Designing a nanobody against an Hpt domain-containing protein

The target is an Hpt domain-containing protein from Pseudomonadota: MELLKSSRLDREELLRLSPEDDREALAVVAHKIKGAARIAQASRLIECCDELEDACQQALASQEIARRWAATSQAMLELAQALQQQLTLADQGTVSES

The starting binder is a nanobody: QVQLQESGGGLVQPGGSLRLSCAASGDTGRISIVGWYRQAPGHQRELVAVKNRSDISVYTESVKGRFTISRDNARKMVYLQMNSLKPEDTAVYYCNAGAPGDTISRGQSPRYWGQGTQVTVSS

Here is the predicted structure of the unmutated complex.
């Protein structure tokens, strides 16, 4: 529950930043998301965050940064869906106790 | 500075469609990212959709496949096409834009907001 809420907030923070103008802030947010992704063992999200952070630091073209920005957002949705499914399965194990 | 003005909101039945418009004026040539946010009564403002200068769009999950953000840089317009509307889409919708400014704030450019337009989906 705590990880799911912070993941949603981090995704909104990511999406408020412009790949064209906010490269330094994007690198910071990508690094923060990567830390949470390591705790969750979300290997695809870790990879996306690495690529986004590297693209920002190496001053790649804005279109290349934007592709990684969008891919990172998609990987965060996939993690949120997986976490929600795990909560649903855990609740099914406890639903009969009310 | 950038000024944004929304229009196109209104009352519509579930399953209906609306197209929101956002007219940008001022220093619009530097706008790099545009978006739509919404705020329902009793809730915090939430992201709906964003689109960067290179035409990559990202949506919140609840509107993906139903809403389309677009921009017309020549006319200085941003649009939100909303299809298959549901009662939970009822909110004030705000246009948002980011552009470089004179202020250095750790790689964050300033953000500009419109006044909002009401969308009500009710049977």
């Amino acid at each position: 529950m705590e990880l799911l809420k912070s993941s949603r907030l981090d995704r909104e923070e990511l999406l408020r930043l412009s790949p064209e103008d906010d490269r330094e802030a994007l690198a910071v947010v990508a690094h923060k998301i990567k830390g949470a992704a390591r705790i969750a063992q979300a290997s695809r999200l870790i990879e996306c965050c690495d690529e986004l952070e590297d693209a920002c630091q190496q001053a790649l073209a804005s279109q290349e940064i934007a592709r990684r920005w969008a891919a990172t957002s998609q990987a965060m949705l996939e993690l949120a869906q997986a976490l929600q499914q795990q909560l649903t399965l855990a609740d099914q194990g406890t639903v009969s106790e009310s | 500075q950038v000024q944004l003005q929304e229009s196109g909101g209104g009352l519509v039945q579930p399953g209906g469609s609306l197209r929101l418009s956002c007219a940008a004026s001022g220093d619009t040539g530097r706008i790099s990212i545009v978006g739509w946010y919404r705020q329902a009564p009793g809730h915090q403002r939430e992201l709906v959709a964003v689109k960067n200068r290179s035409d990559i769009s990202v949506y919140t999950e609840s509107v993906k496949g139903r809403f389309t953000i677009s921009r017309d840089n020549a006319r200085k317009m941003v649009y939100l096409q909303m299809n298959s509307l549901k009662p939970e889409d009822t909110a004030v919708y705000y246009c948002n834009a980011g552009a470089p400014g004179d202020t250095i704030s750790r790689g964050q450019s300033p953000r500009y907001w419109g006044q909002g337009t009401q969308v009500t989906v009710s049977s």

Residues are numbered sequentially along each chain, without an antibody numbering scheme. Every structure and outcome here is computed, and none is measured.

The target site consists of a loop, Leu17 to Asp22, and the helices beside it. The loop ends in three acidic residues, Glu20, Asp21 and Asp22, while Leu15, Ala66, Trp69 and Ala70 offer nonpolar surface. In the starting binder, Ile33, Val50 and Val58 gather around target Trp69, and all three variable loops, CDR1, CDR2 and CDR3, form hydrogen bonds to the acidic stretch. Each round applies several mutations to the best design so far and is judged against it.

Round 1 introduces G29F, I33L, A50 in place of valine (V50A) and N52S, which together are predicted to stabilize the complex. Binder Leu33 keeps target Ser18 and Trp69 and adds Arg16, while Ala50 only grazes Trp69 and Phe29 makes no lasting contact. Ser52 trades packing against target Glu20 and Trp69 for Pro19, still hydrogen-bonding to Glu20. Nearby, binder Arg53 gains a salt bridge to target Asp21, and Ser54 a backbone hydrogen bond to Glu20. Smaller side chains may let CDR2 settle against the acidic loop, outweighing lost hydrogen bonds from binder Ser32 and Arg111. All four mutations are carried forward.

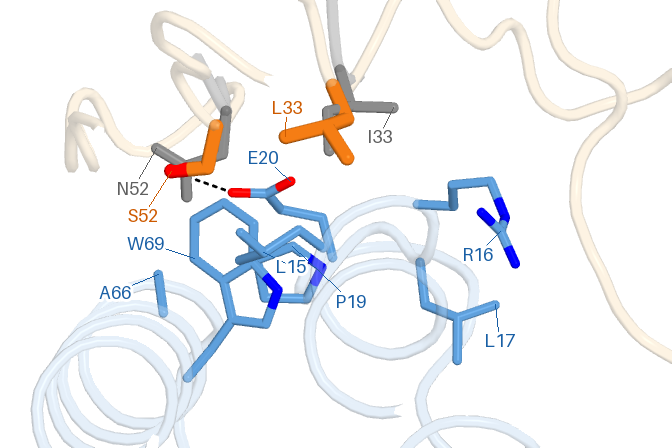
I33L and N52S near target Arg16, Pro19, Glu20 and Trp69, with old side chains gray, new ones orange and target residues blue. The close-ups each come from a single predicted structure, whose polar contacts are dashed; the description keeps to bonds found in a majority of the models.

Round 2 tries S32Y, L33Q, S54L and V58F, a large predicted loss. The variant cannot be placed reliably, so only the old contacts offer clues. Leucine cannot make the side-chain hydrogen bond from binder Ser54 to target Glu20, and Gln33 and Phe58 alter the polarity and size of two residues that lay against target Trp69.

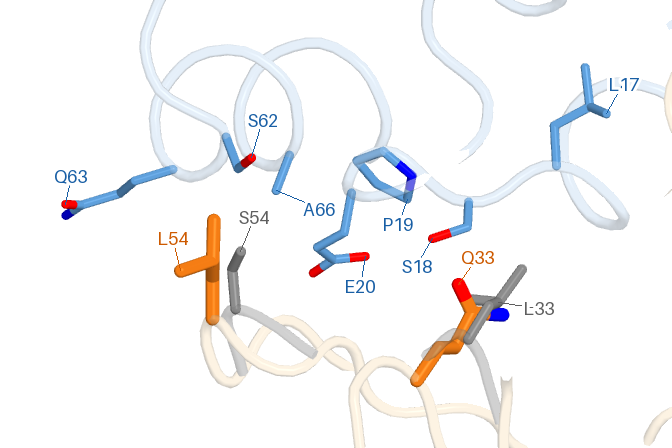
L33Q and S54L with target Ser18, Glu20 and Gln63.

In round 3, the combination of R53N, P100R, Q108I and R111D scores below the best design so far. Binder Arg100 and Asp111 form salt bridges to target Asp21 and Arg16, respectively, but Asn53 gives up its predecessor's bridge to Asp21, and Ile108 only brushes target Leu17. Adding charge pairs does not guarantee a predicted gain.

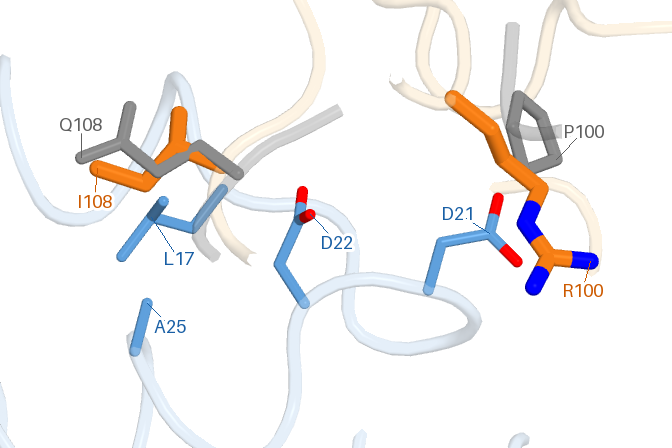
Q108I and P100R with target Leu17, Asp21, Asp22 and Ala25.

Round 4 makes L33R, R53K and Q108V, and is expected to hurt. Binder Arg33 adds a hydrogen bond to the backbone of target Leu15, but Val108 loses target Leu17. Lys53 retains a positive charge yet misses target Asp21, suggesting that this salt bridge needs the reach or shape of arginine.

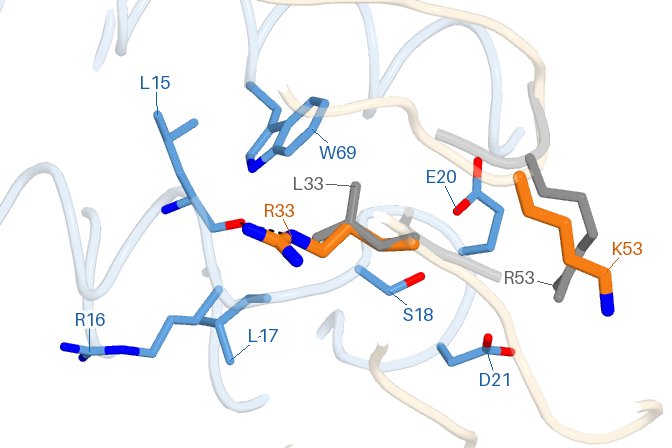
L33R and R53K with target Leu15, Glu20, Asp21 and Trp69.

Round 5, with S54G, V58K, G107L and R111N, is predicted to be highly damaging, and no dependable binding arrangement emerges. Gly54 lacks the hydroxyl that bonded to target Glu20. Lys58 puts a charge where valine met target Leu15, Trp69 and Ala70, a plausible cost because charged groups resist burial.

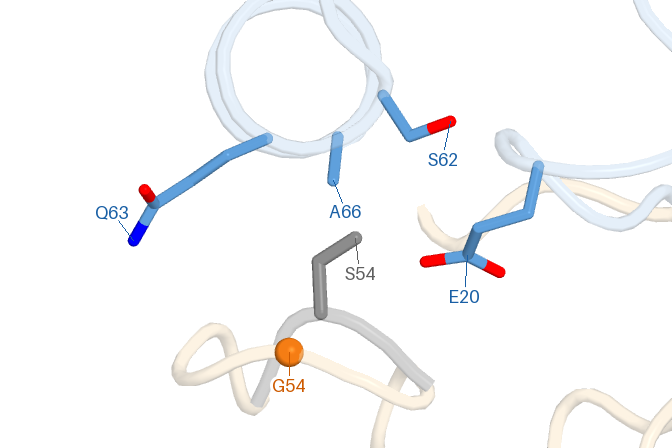
S54G, laid onto the earlier design's pose, with target Glu20 and Gln63.

Round 6 combines S52H, R53K, I56E and S109N and scores far below the best design so far. The binder shifts, and its positions 52, 53 and 109 lose their bonds to target Glu20, Asp21 and Asp22. Binder Glu56 still lies along the helix, and Glu61 gains a salt bridge to target Arg8, but these apparently cannot replace the hold on the acidic loop.

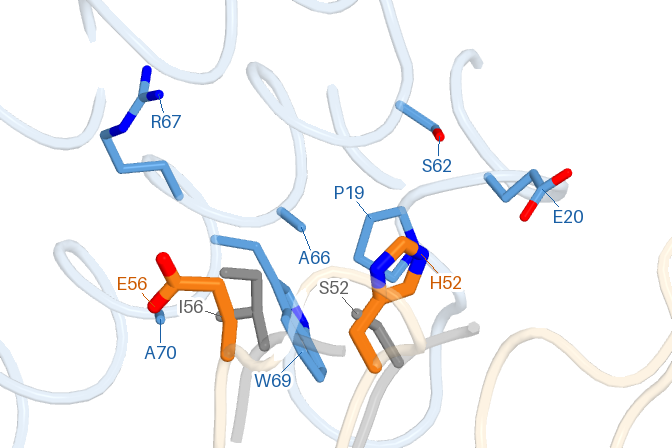
S52H and I56E with target Glu20, Ala66, Arg67 and Ala70.

Round 7 brings S32D, Y59L and R111K, which are predicted to destabilize the complex severely. The new geometry is uncertain. Binder Ser32 had hydrogen-bonded to target Asp21, so an aspartate there may be repelled. Binder Tyr59 and Arg111 had only marginal contacts, which explain little.

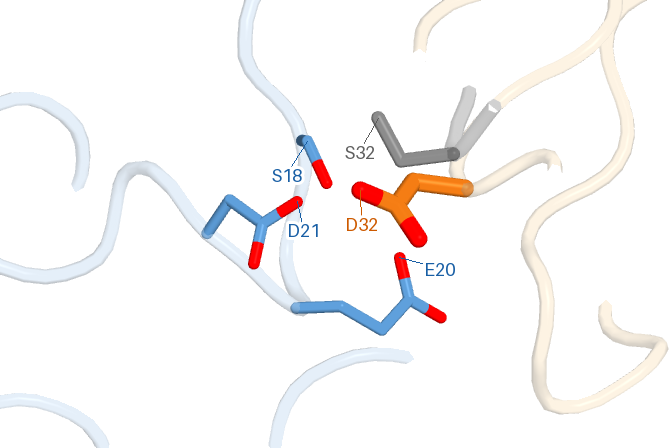
S32D with target Ser18, Glu20 and Asp21.

In round 8, A50V, S52K, S54N and S109R give a large predicted loss, with no trustworthy placement. All three replaced serines had hydrogen-bonded to target Glu20 or Asp22. Lysine and arginine complement those acids in charge, but may be too long to fit where serine does.

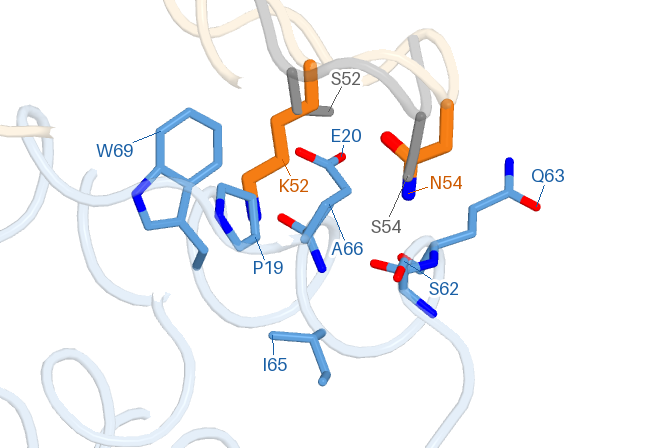
S54N and S52K, laid onto the earlier design's pose, with target Pro19, Glu20 and Gln63.

Round 9 tests L33V, S52N and S57R, and is expected to hurt badly. The model settles on no clear complex. Val33 may fall short of target Arg16, Ser18 and Trp69, and Arg57 adds bulk where serine skimmed target Ala70. Binder Asn52 was accommodated in the starting design, so it is unlikely to be the whole explanation.

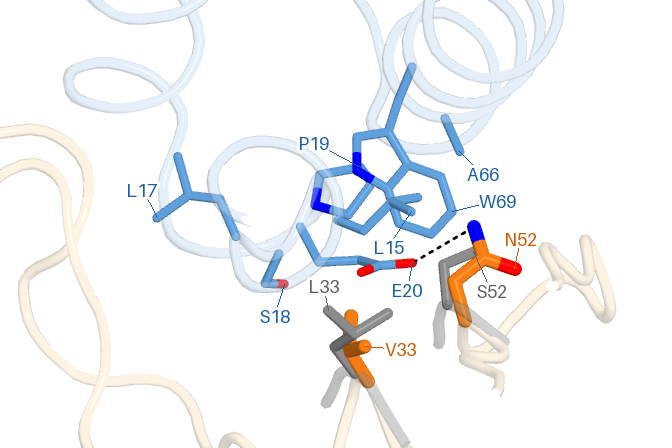
L33V and S52N with target Ser18, Pro19, Glu20 and Trp69.

Round 10 applies R53N, G107L and S109D, and is predicted to be very damaging. Binder Asn53 loses the salt bridge to target Asp21, and neither Leu107 nor Asp109 holds a steady contact. Ser109 had hydrogen-bonded to target Asp22, which probably repels the new aspartate. Binder Gln108 also slips off target Leu17.

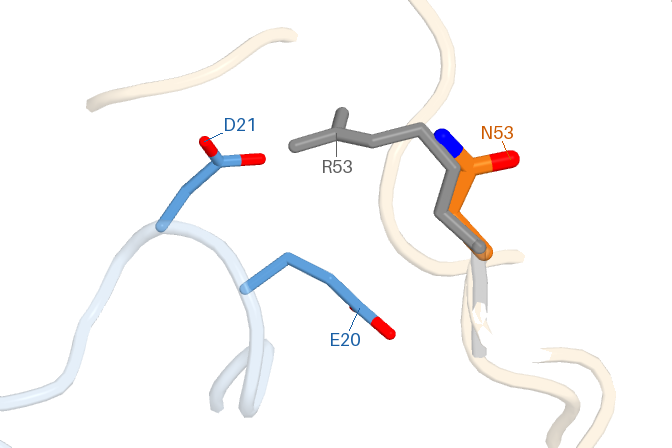
R53N with target Glu20 and Asp21.

Round 11 makes D55G, Q108I and S109T, and is predicted to be advantageous. Binder Ile108 rests against target Leu17, as glutamine did, and adds Ala25, a nonpolar match. Thr109 preserves the hydroxyl and the hydrogen bonds to target Asp22, and binder Arg111 now leans on target Arg16. Position 55 has no steady contact before or after, so its part is unexplained. Since Q108I also appeared in the predicted loss of round 3, credit belongs to the set. All three mutations enter the best design so far.

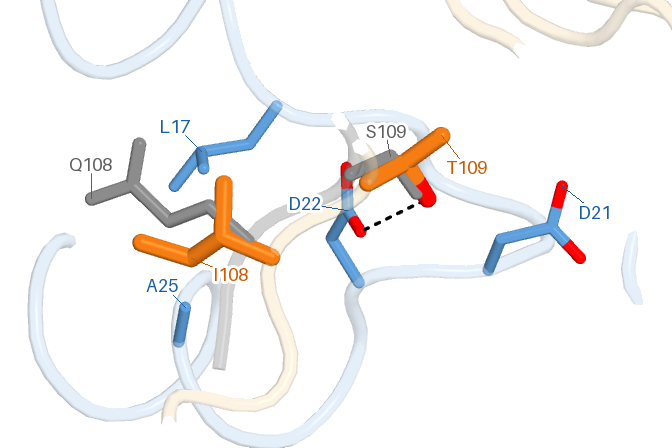
Q108I and S109T with target Leu17, Asp22 and Ala25.

Round 12 introduces R53K, S54W, G107H and I108Y, and scores far below that design. No reliable pose is found. Bulky rings may crowd the places where binder Ser54 met target Glu20 and Gln63 and where Ile108 met Leu17 and Ala25, and the arginine that paired with target Asp21 is gone.

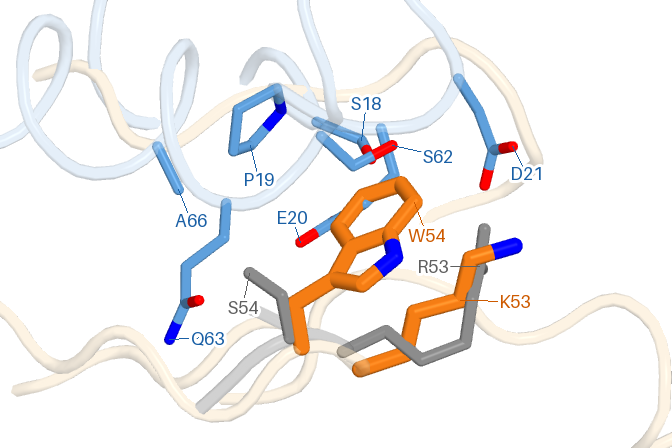
S54W and R53K, laid onto the earlier design's pose, with target Glu20, Asp21 and Gln63.

In round 13, S32Y, R53K and G107Y are predicted to destabilize the complex greatly, leaving its geometry unresolved. Binder Ser32 and Gly107 lay just within reach of the target loop, so there may be no room for tyrosines. Losing binder Arg53 could also contribute.

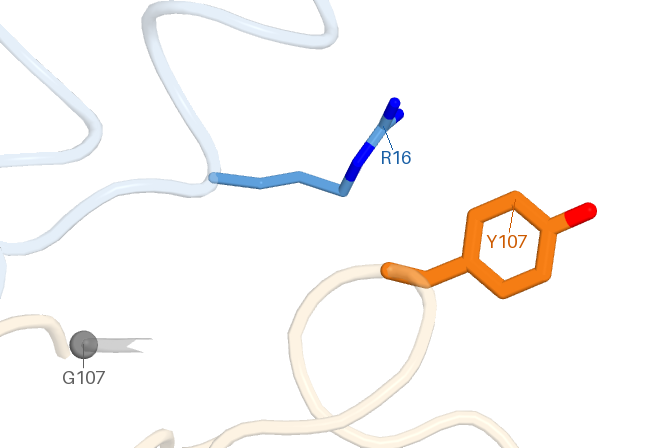
G107Y, laid onto the earlier design's pose, with target Arg16.

Round 14 combines A50V, S52W, S54N and V58K for a large predicted loss. The variant's contacts cannot be read with confidence. It replaces both serines that bonded to target Glu20 and, like round 5, brings lysine to the nonpolar patch around target Trp69, so it may disturb both parts of the site.

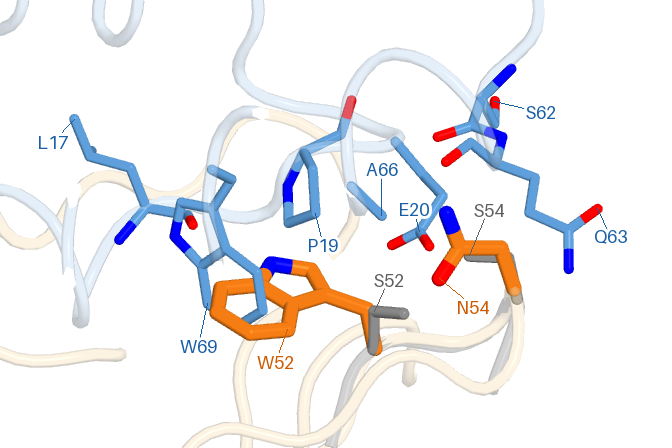
S52W and S54N, laid onto the earlier design's pose, with target Pro19, Glu20 and Trp69.

Round 15 tries R53K, I56V, T109S and R111H, which are expected to hurt. Binder Lys53 again misses target Asp21, the shorter Val56 keeps target Ala66 but loses Gln63, and Ser109 retains its side-chain hydrogen bond to target Asp22 without the backbone one. His111 bonds to the backbone of target Arg16, apparently too little to offset these losses from conservative mutations.

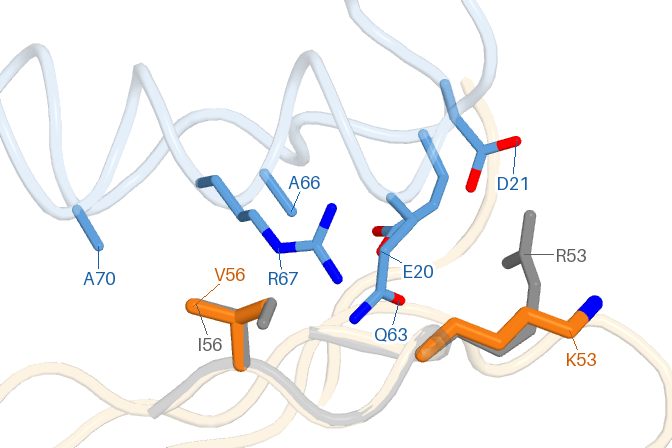
I56V and R53K with target Glu20, Asp21, Gln63 and Ala66.

Round 16, with P100N, T109G and R111H, scores far below the best design so far. Binder Asn100 rests on target Asp21, and His111 both touches target Arg16 and bonds to its backbone, but Gly109 lets go of target Asp22 entirely. The milder loss in round 15, which shares R111H but keeps a hydroxyl at 109, suggests that this anchor matters.

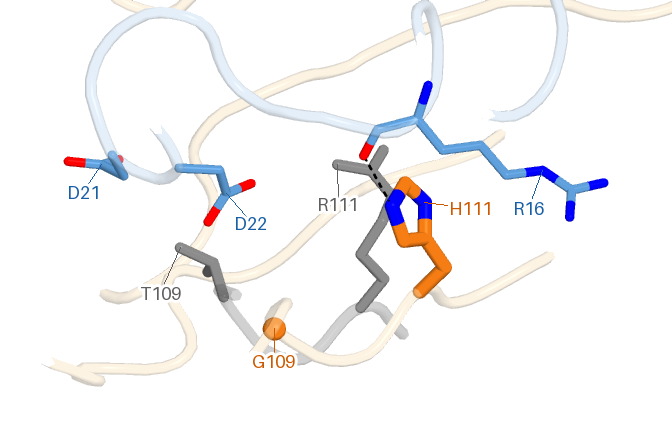
R111H and T109G with target Arg16, Asp21 and Asp22.

Round 17 makes A50F, G107H and I108N, and is predicted to be strongly damaging. No convincing pose results. Phe50 may be too large for the space beside target Trp69, and His107 may crowd target Asp22, while polar Asn108 is a poorer match for target Leu17 and Ala25.

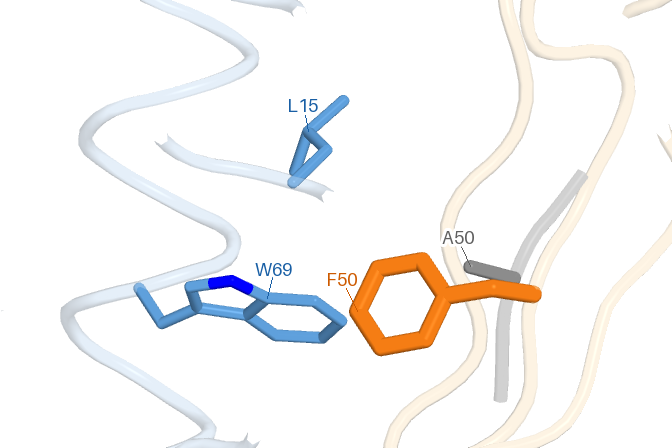
A50F, laid onto the earlier design's pose, with target Leu15 and Trp69.

The best design overall comes from round 11 and carries G29F, I33L, V50A, N52S, D55G, Q108I and S109T. It scores far above the starting nanobody, although its interface is predicted with only moderate confidence.

Its sequence is: QVQLQESGGGLVQPGGSLRLSCAASGDTFRISLVGWYRQAPGHQRELVAAKSRSGISVYTESVKGRFTISRDNARKMVYLQMNSLKPEDTAVYYCNAGAPGDTISRGITPRYWGQGTQVTVSS

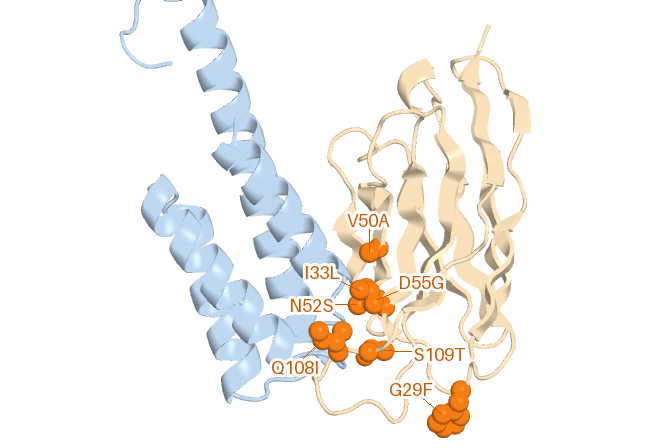
The whole final complex, with the target pale blue, the binder pale orange and side chains that differ from the start as orange spheres.

The predictions favor a binder that engages each acidic residue of the target loop. Small hydroxyl side chains at binder positions 52 and 54 hydrogen-bond to target Glu20, arginine at 53 pairs with Asp21, and threonine at 109 holds Asp22, as serine also can. Neither lysine nor asparagine reproduces the salt bridge from position 53.

They also favor aliphatic side chains of moderate size around these bonds. Binder Leu33 and Val58 cover target Trp69, Leu47 meets target Leu15, Ile56 lies against target Gln63 and Ala66, and Ile108 against target Leu17 and Ala25. Binder Tyr59, Lys64 and Arg111 add contacts to target Arg11, Gln74 and Arg16, respectively.

The predictions disfavor designs with bulky residues at binder positions 32, 50, 52, 54 or 107, acidic residues at 32 or 109, lysine at 58, or no hydroxyl at 109. Because mutations always came in groups, these preferences are inferences. The recurring pattern is that contacts gained elsewhere do not make up for a weaker predicted hold on the acidic loop.